# A minibinder against a DtxR-family repressor

A lone tyrosine sits near the C-terminal end of the binding site on this target, an iron (metal) dependent repressor of the DtxR family from Bacillota. The site is mostly helical, mixing hydrophobic and charged side chains. The binder has 69 residues, with two helices joined by a long, acidic loop.

Target sequence: MQIKESAENYLEMILILKEQIGRVRSIDIANELGFTKPSVSVAMKKLREGGYIHVDENGYITLEEKGYEIASQIYDRHQTLTNLLVSAGVSKDTAAKDACKIEHVISSESYQCIKRYFLQNK

Starting binder: QYNLKNFSLESLRMLRRVFRNTLEERMAAAAAAGGDDMFGEDDDGFTEEQAEALRKMIRILEIYVKRAQ

Structure prediction before any mutation:
Amino acid sequence: MQIKESAENYLEMILILKEQIGRVRSIDIANELGFTKPSVSVAMKKLREGGYIHVDENGYITLEEKGYEIASQIYDRHQTLTNLLVSAGVSKDTAAKDACKIEHVISSESYQCIKRYFLQNK
Amino acid sequence: QYNLKNFSLESLRMLRRVFRNTLEERMAAAAAAGGDDMFGEDDDGFTEEQAEALRKMIRILEIYVKRAQ
Repeated sequence: MQIKESAENYLEMILILKEQIGRVRSIDIANELGFTKPSVSVAMKKLREGGYIHVDENGYITLEEKGYEIASQIYDRHQTLTNLLVSAGVSKDTAAKDACKIEHVISSESYQCIKRYFLQNK
Repeated sequence: QYNLKNFSLESLRMLRRVFRNTLEERMAAAAAAGGDDMFGEDDDGFTEEQAEALRKMIRILEIYVKRAQ
């Protein structure tokens, strides 16, 4: 089953916010992304039903295994693509925006091929 | 460490090929598919902004390929 780019963005944001503030709720995601809390709540419900996240009785969100795998892969792509663009002279802010647009459209297979060239046997 | 100036000509050409193929595949899929929800099984999320970002990456790689020749 393949998920849309918007779901990948939510999973990545959960990962990032967990590192920044330790515990993540829908309101934290809404504030960071500039979305309404009801919109985020609908998205979190879908991700929970799909098995990508867990939401505890207090509303705190954690990544399930498959959600974490997606989030961490997208985060790795983001860092790699941003760094490539910055090395070519693109400003940090522009590089991050462009990386965000590219990171979701590359297939896992294509990214793995790129990783072989970058990481040399990893 | 991911500095394009440090990449071999072969590696730069491979990167350019991957991004060109991605752009071609996504353009073809967008022309063939409609997509109808945020979390659906089809992928209609390929926007003009995404295409332009891929084109920018390809143009950058073309410059570095030319310099490495």

All structures and binding effects here come from a computer model, not from experiment. Each mutant is built on and compared with the baseline, the best design so far, and its substitutions carry forward only if it replaces that baseline.

## 1. Ala53 to Trp

Binder Ala53, in helix 2, rests against target Asp98, Lys101 and Ile102. Tryptophan here is computed to be highly unfavorable, and the model finds no reliable way to dock the mutant. The helix probably lies too close to the target to make room for an indole ring.

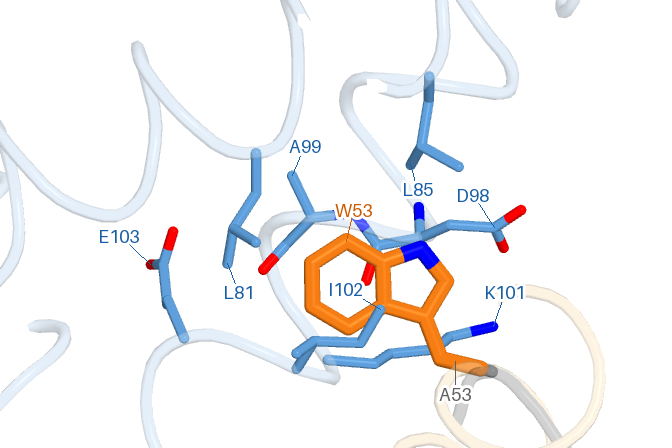
Ala53 to Trp, overlaid on the earlier pose near target Asp98, Lys101 and Ile102, with the old side chain gray, the new one orange and target residues blue. Here and below, any dashes link polar atoms that lie close in one sampled model; the text goes by what most predictions agree on, which may be fewer bonds.

## 2. Leu4 to Phe and Leu54 to Asp

In the binder's N-terminal loop, Leu4 touches target Leu84 and forms a backbone hydrogen bond to Ser87. Leu54, in helix 2, covers target Ile102 and Val105. The pair is expected to reduce affinity sharply, and no convincing complex emerges. Burying a carboxylate against hydrophobic side chains is a plausible cause, though the phenylalanine may also fit poorly.

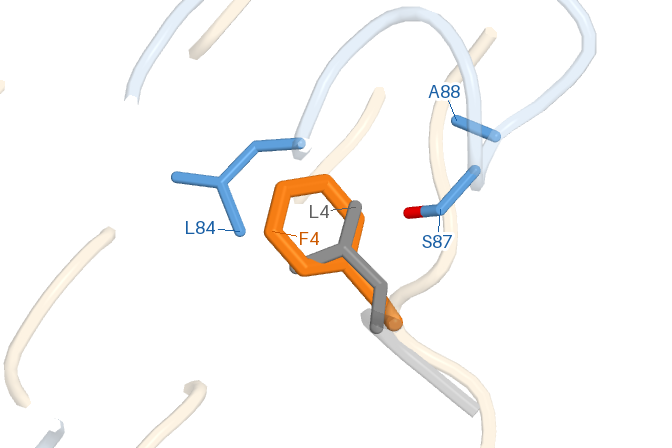
Leu4 to Phe, overlaid on the earlier pose beside target Leu84, Ser87 and Ala88.

## 3. Gly40 to Ser

Gly40 lies in the binder's long loop and has no lasting contact with the target. By the score, the mutant is about level with the baseline, which stays. Serine makes no steady contact either. Elsewhere, binder Tyr2 reaches target Lys122, and binder Phe7 and Ser8 reach Asn121, without evident benefit.

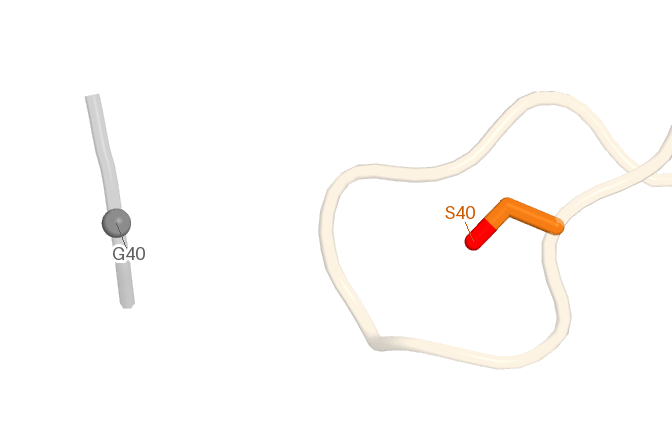
Gly40 to Ser, with the old binder overlaid on the new pose and no target residue near enough to draw.

## 4. Leu15 to Ile

Leu15, in binder helix 1, lies against target Ile114 and Phe118. The substitution is expected to enhance affinity greatly, and this mutant becomes the baseline.

Ile15 keeps both partners and adds target Tyr117. Isoleucine branches closer to the backbone than leucine, which may fit this hydrophobic patch more snugly. Binder Tyr2, Phe7 and Ser8 gain the same contacts as in mutant 3, so those are unlikely to explain the result. Binder Tyr2, Phe19 and Thr22 lose touch with target Leu84, Leu81 and Val105, respectively.

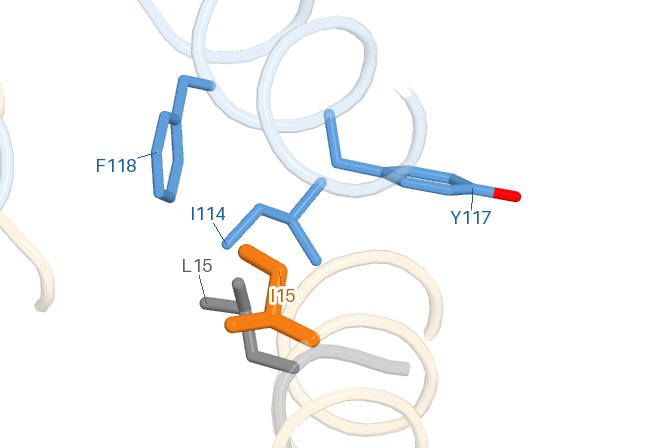
Leu15 to Ile beside target Ile114, Tyr117 and Phe118.

## 5. Leu4 to Ile and Gln50 to Lys

Binder Leu4 contacts target Leu84 and Ser87, while Gln50 in helix 2 hydrogen-bonds to target Glu5 and leans on Lys101 and Val105. The double mutant is superior by the score and takes over as the baseline.

Ile4 retains the backbone hydrogen bond and spreads its packing across target Leu84, Ser87 and Ala88. Lys50 forms a salt bridge with Glu5 while still lying along Lys101 and Val105. Binder Thr22 also regains target Val105, and binder Asp43 engages target Ser6. Broader packing and charge pairing could both help, but their shares cannot be separated.

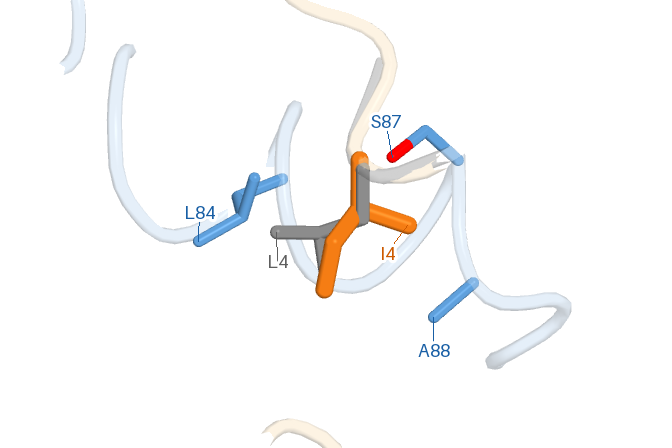
Leu4 to Ile beside target Leu84, Ser87 and Ala88.

## 6. Ser11 to Trp and Lys50 to Asp

Ser11, in binder helix 1, touches target Tyr117 and hydrogen-bonds to Asn121. Binder Lys50 pairs with target Glu5. Together, the substitutions are computed to be strongly unfavorable, leaving the binding mode uncertain. Aspartate would set a negative charge against Glu5, and tryptophan may crowd Tyr117. Either could account for the loss.

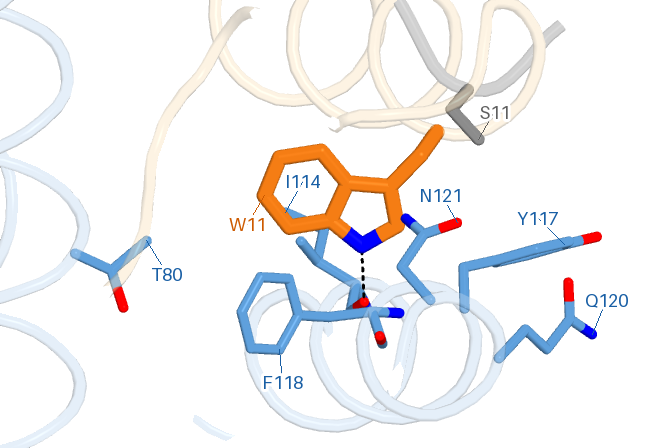
Ser11 to Trp among target Tyr117, Phe118 and Asn121.

## 7. Ser11 to Leu and Ala53 to His

Both of these binder residues are small, with Ser11 next to target Tyr117 and Asn121, and Ala53 against Asp98, Lys101 and Ile102. The mutant is far inferior by the score and cannot be placed with confidence. Crowding at position 53 would agree with mutant 1, but leucine also removes the hydroxyl at position 11.

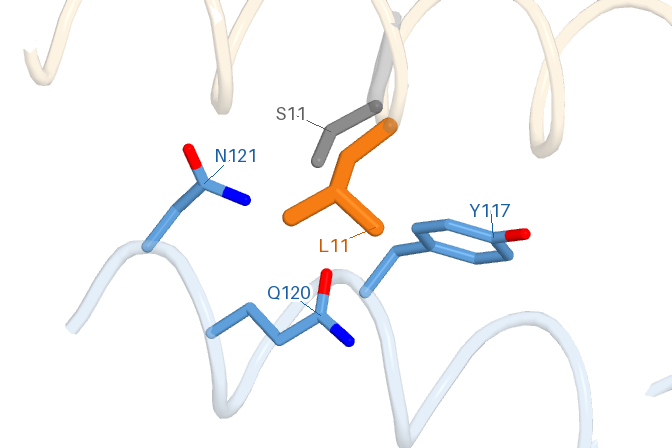
Ser11 to Leu, overlaid on the earlier pose near target Tyr117, Gln120 and Asn121.

## 8. Arg26 to Lys

Arg26, in binder helix 1, rests on target Val105 and hydrogen-bonds to its backbone. Predicted affinity is essentially unchanged with lysine, and the baseline keeps arginine. Lys26 preserves the packing but drops the hydrogen bond, which suggests that this bond contributes little.

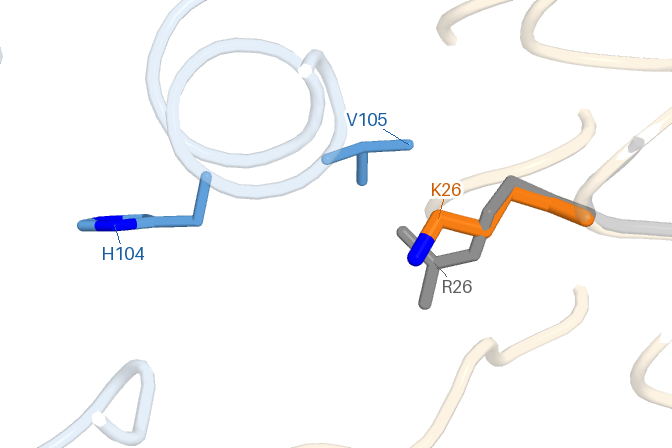
Arg26 to Lys beside target His104 and Val105.

## 9. Ile4 to Lys and Ala53 to Val

Binder Ile4 covers target Leu84, Ser87 and Ala88, and binder Ala53 sits against Asp98, Lys101 and Ile102. A large reduction in affinity is expected, and the model settles on no dependable pose. Lysine brings charge to a mostly nonpolar patch. Valine, a poorer helix former than alanine, may also be too bulky, although its effect is not isolated.

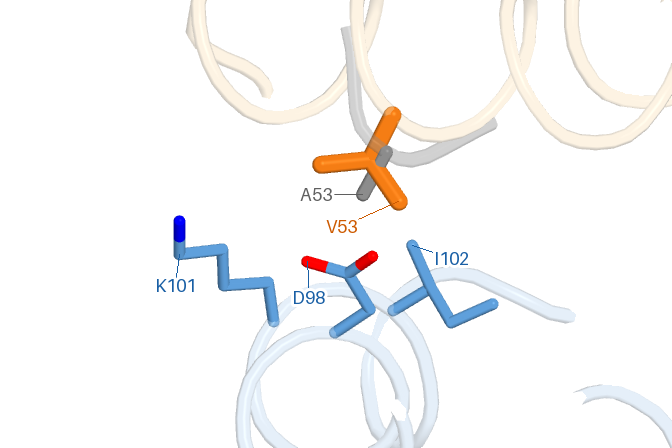
Ala53 to Val beside target Asp98, Lys101 and Ile102.

## 10. Asn3 to Ser

Asn3, in the binder's N-terminal loop, packs against target Ser87. Serine is computed to be unfavorable, so asparagine stays. The shorter side chain only grazes Ser87, and this weaker packing may explain the decline. Binder Asp43 also loses its contacts with target Ser6.

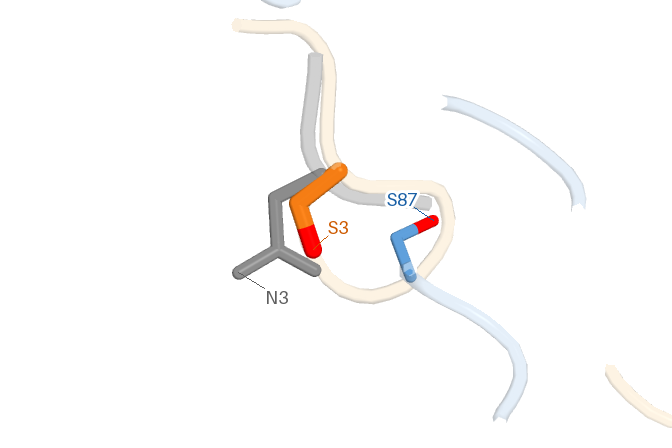
Asn3 to Ser next to target Ser87.

## 11. Val18 to Thr

Binder Val18, in helix 1, touches target Ser110 and Ile114. The substitution is computed to be neutral and is not adopted. Threonine has nearly the shape of valine and keeps both contacts, so this partly polar spot seems to tolerate a hydroxyl. Binder Asp43 again lets go of target Ser6, this time at no apparent cost.

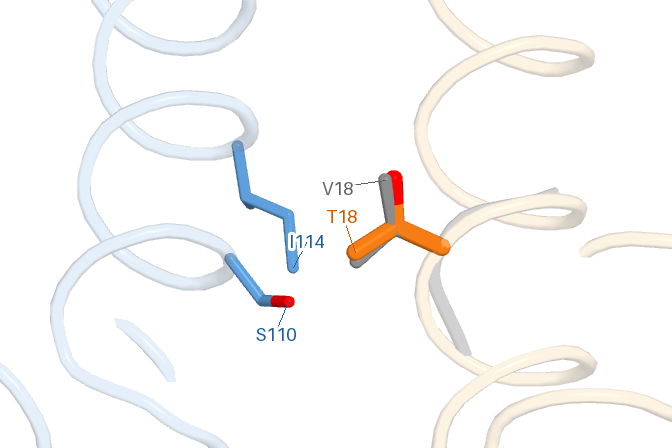
Val18 to Thr beside target Ser110 and Ile114.

## 12. Asp43 to Glu and Tyr64 to Met

From the binder's long loop, Asp43 touches target Lys4 and hydrogen-bonds to Ser6. Tyr64, in helix 2, lies on target Ala88. By the score this mutant is greatly inferior, and its placement is unreliable. Since mutant 11 tolerates losing the link to Ser6, suspicion falls on removing the aromatic ring, but a poorly fitting glutamate cannot be excluded.

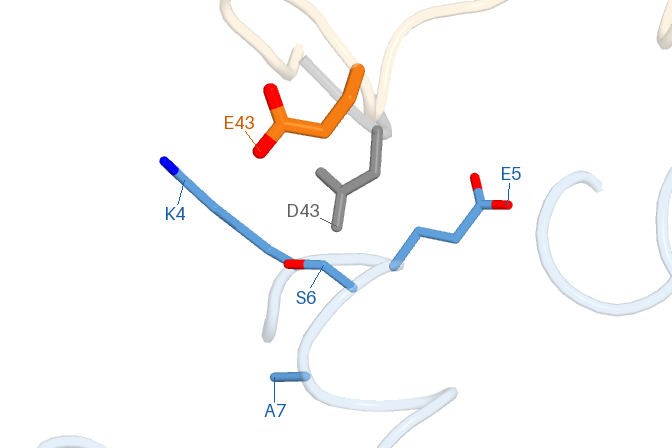
Asp43 to Glu near target Lys4, Glu5 and Ser6.

## 13. Ser11 to Phe and Ile15 to Leu

Binder Ser11 contacts target Tyr117 and Asn121. One helical turn away, Ile15 spans target Ile114, Tyr117 and Phe118. The combination is expected to reduce affinity substantially.

Phe11 packs against Tyr117 and Phe118 but has no hydrogen bond to Asn121, and Leu15 reaches only Ile114. Binder Met14 and Phe19 gain contacts, while binder Tyr2, Ile4 and Phe7 slip off target Lys122, Leu84 and Asn121. Undoing the substitution from mutant 4 probably costs much, and the new ring may also displace the N-terminal loop.

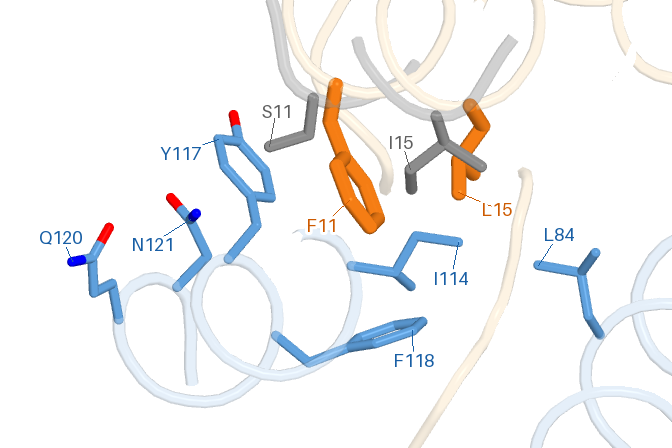
Ser11 to Phe and Ile15 to Leu among target Ile114, Tyr117, Phe118 and Asn121.

## 14. Ile4 to Ser and Asn6 to Thr

In the binder's N-terminal loop, Ile4 lies across target Leu84, Ser87 and Ala88, whereas Asn6 only brushes Asn121. This pairing is computed to be very unfavorable and yields no trustworthy complex. Loss of hydrophobic packing at position 4 is the likelier cause, though threonine could also alter the loop's shape.

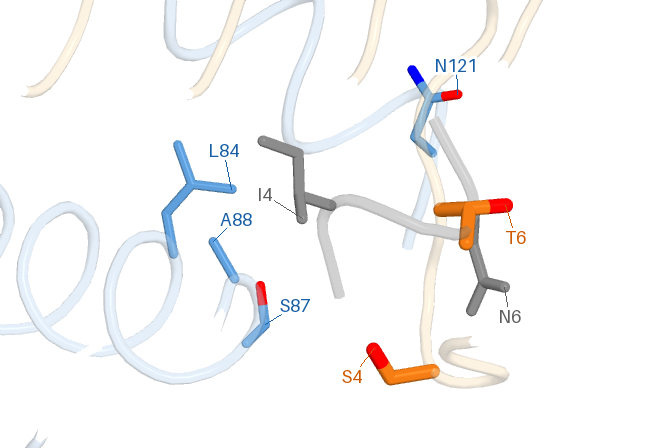
Ile4 to Ser and Asn6 to Thr, overlaid on the earlier pose near target Leu84, Ser87, Ala88 and Asn121.

## 15. Gly40 to Ser

The substitution from mutant 3 returns on the current baseline, where binder Gly40 still has no stable target partner. Expected affinity hardly moves, and glycine is retained. Ser40 likewise stays clear of the target, presumably exposed to solvent.

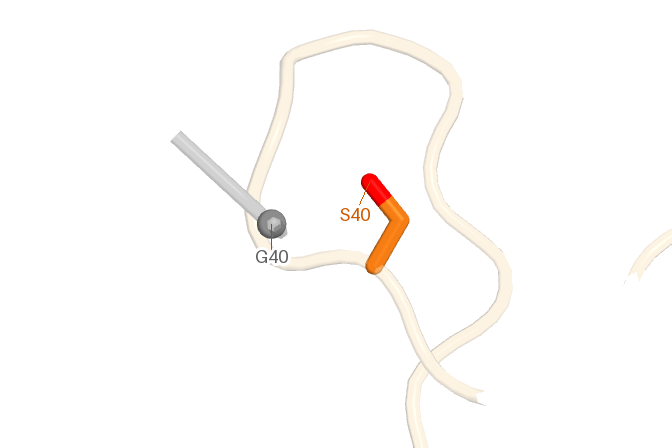
Gly40 to Ser, with no target residue within drawing range.

## 16. Asp36 to Gly and Glu41 to Lys

Neither Asp36 nor Glu41, both in the binder's long loop, contacts the target consistently. The mutant is comparable to the baseline by the score and does not replace it. The new residues also make no lasting contact, and binder Asp43 detaches from target Ser6. Charge in this stretch appears to matter little.

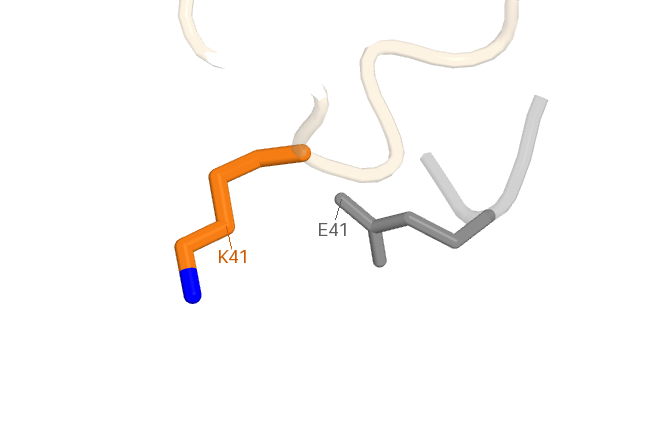
Glu41 to Lys, with the old binder overlaid on the new pose and no target residue close enough to show.

## What the target wants

The best design is mutant 5, carrying Leu4 to Ile, Leu15 to Ile and Gln50 to Lys. It is far superior to the starting binder by the score, and its interface is predicted with confidence.

Final binder: QYNIKNFSLESLRMIRRVFRNTLEERMAAAAAAGGDDMFGEDDDGFTEEKAEALRKMIRILEIYVKRAQ

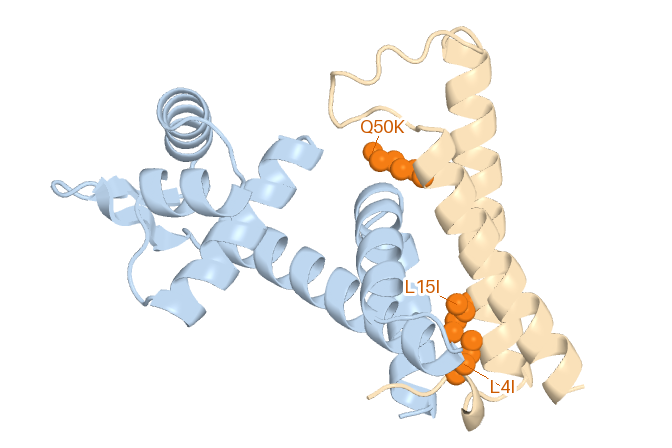
The whole final complex, with the target pale blue, the binder pale orange and side chains that differ from the start as orange spheres.

The predictions favor closely fitted hydrophobic side chains. The clearest case is isoleucine at binder position 15, against target Ile114, Tyr117 and Phe118. Isoleucine at position 4, over target Leu84 and Ala88, and lysine at 50, opposite target Glu5, are favored as a pair. Binder Phe7, Phe19 and Met57 supply further modelled packing, though none is varied here.

Binder position 53 appears to need a side chain as small as alanine, and position 3 does better with asparagine than serine. Small, polar Ser11, hydrophobic Leu54 and aromatic Tyr64 are worth keeping, although the evidence for them comes only from double mutants.

The predictions argue against bulk at binder positions 11 and 53, polar or charged side chains at 4 and 54, and negative charge at 50. They leave room for threonine at 18, lysine at 26 and changes at loop positions 36, 40 and 41.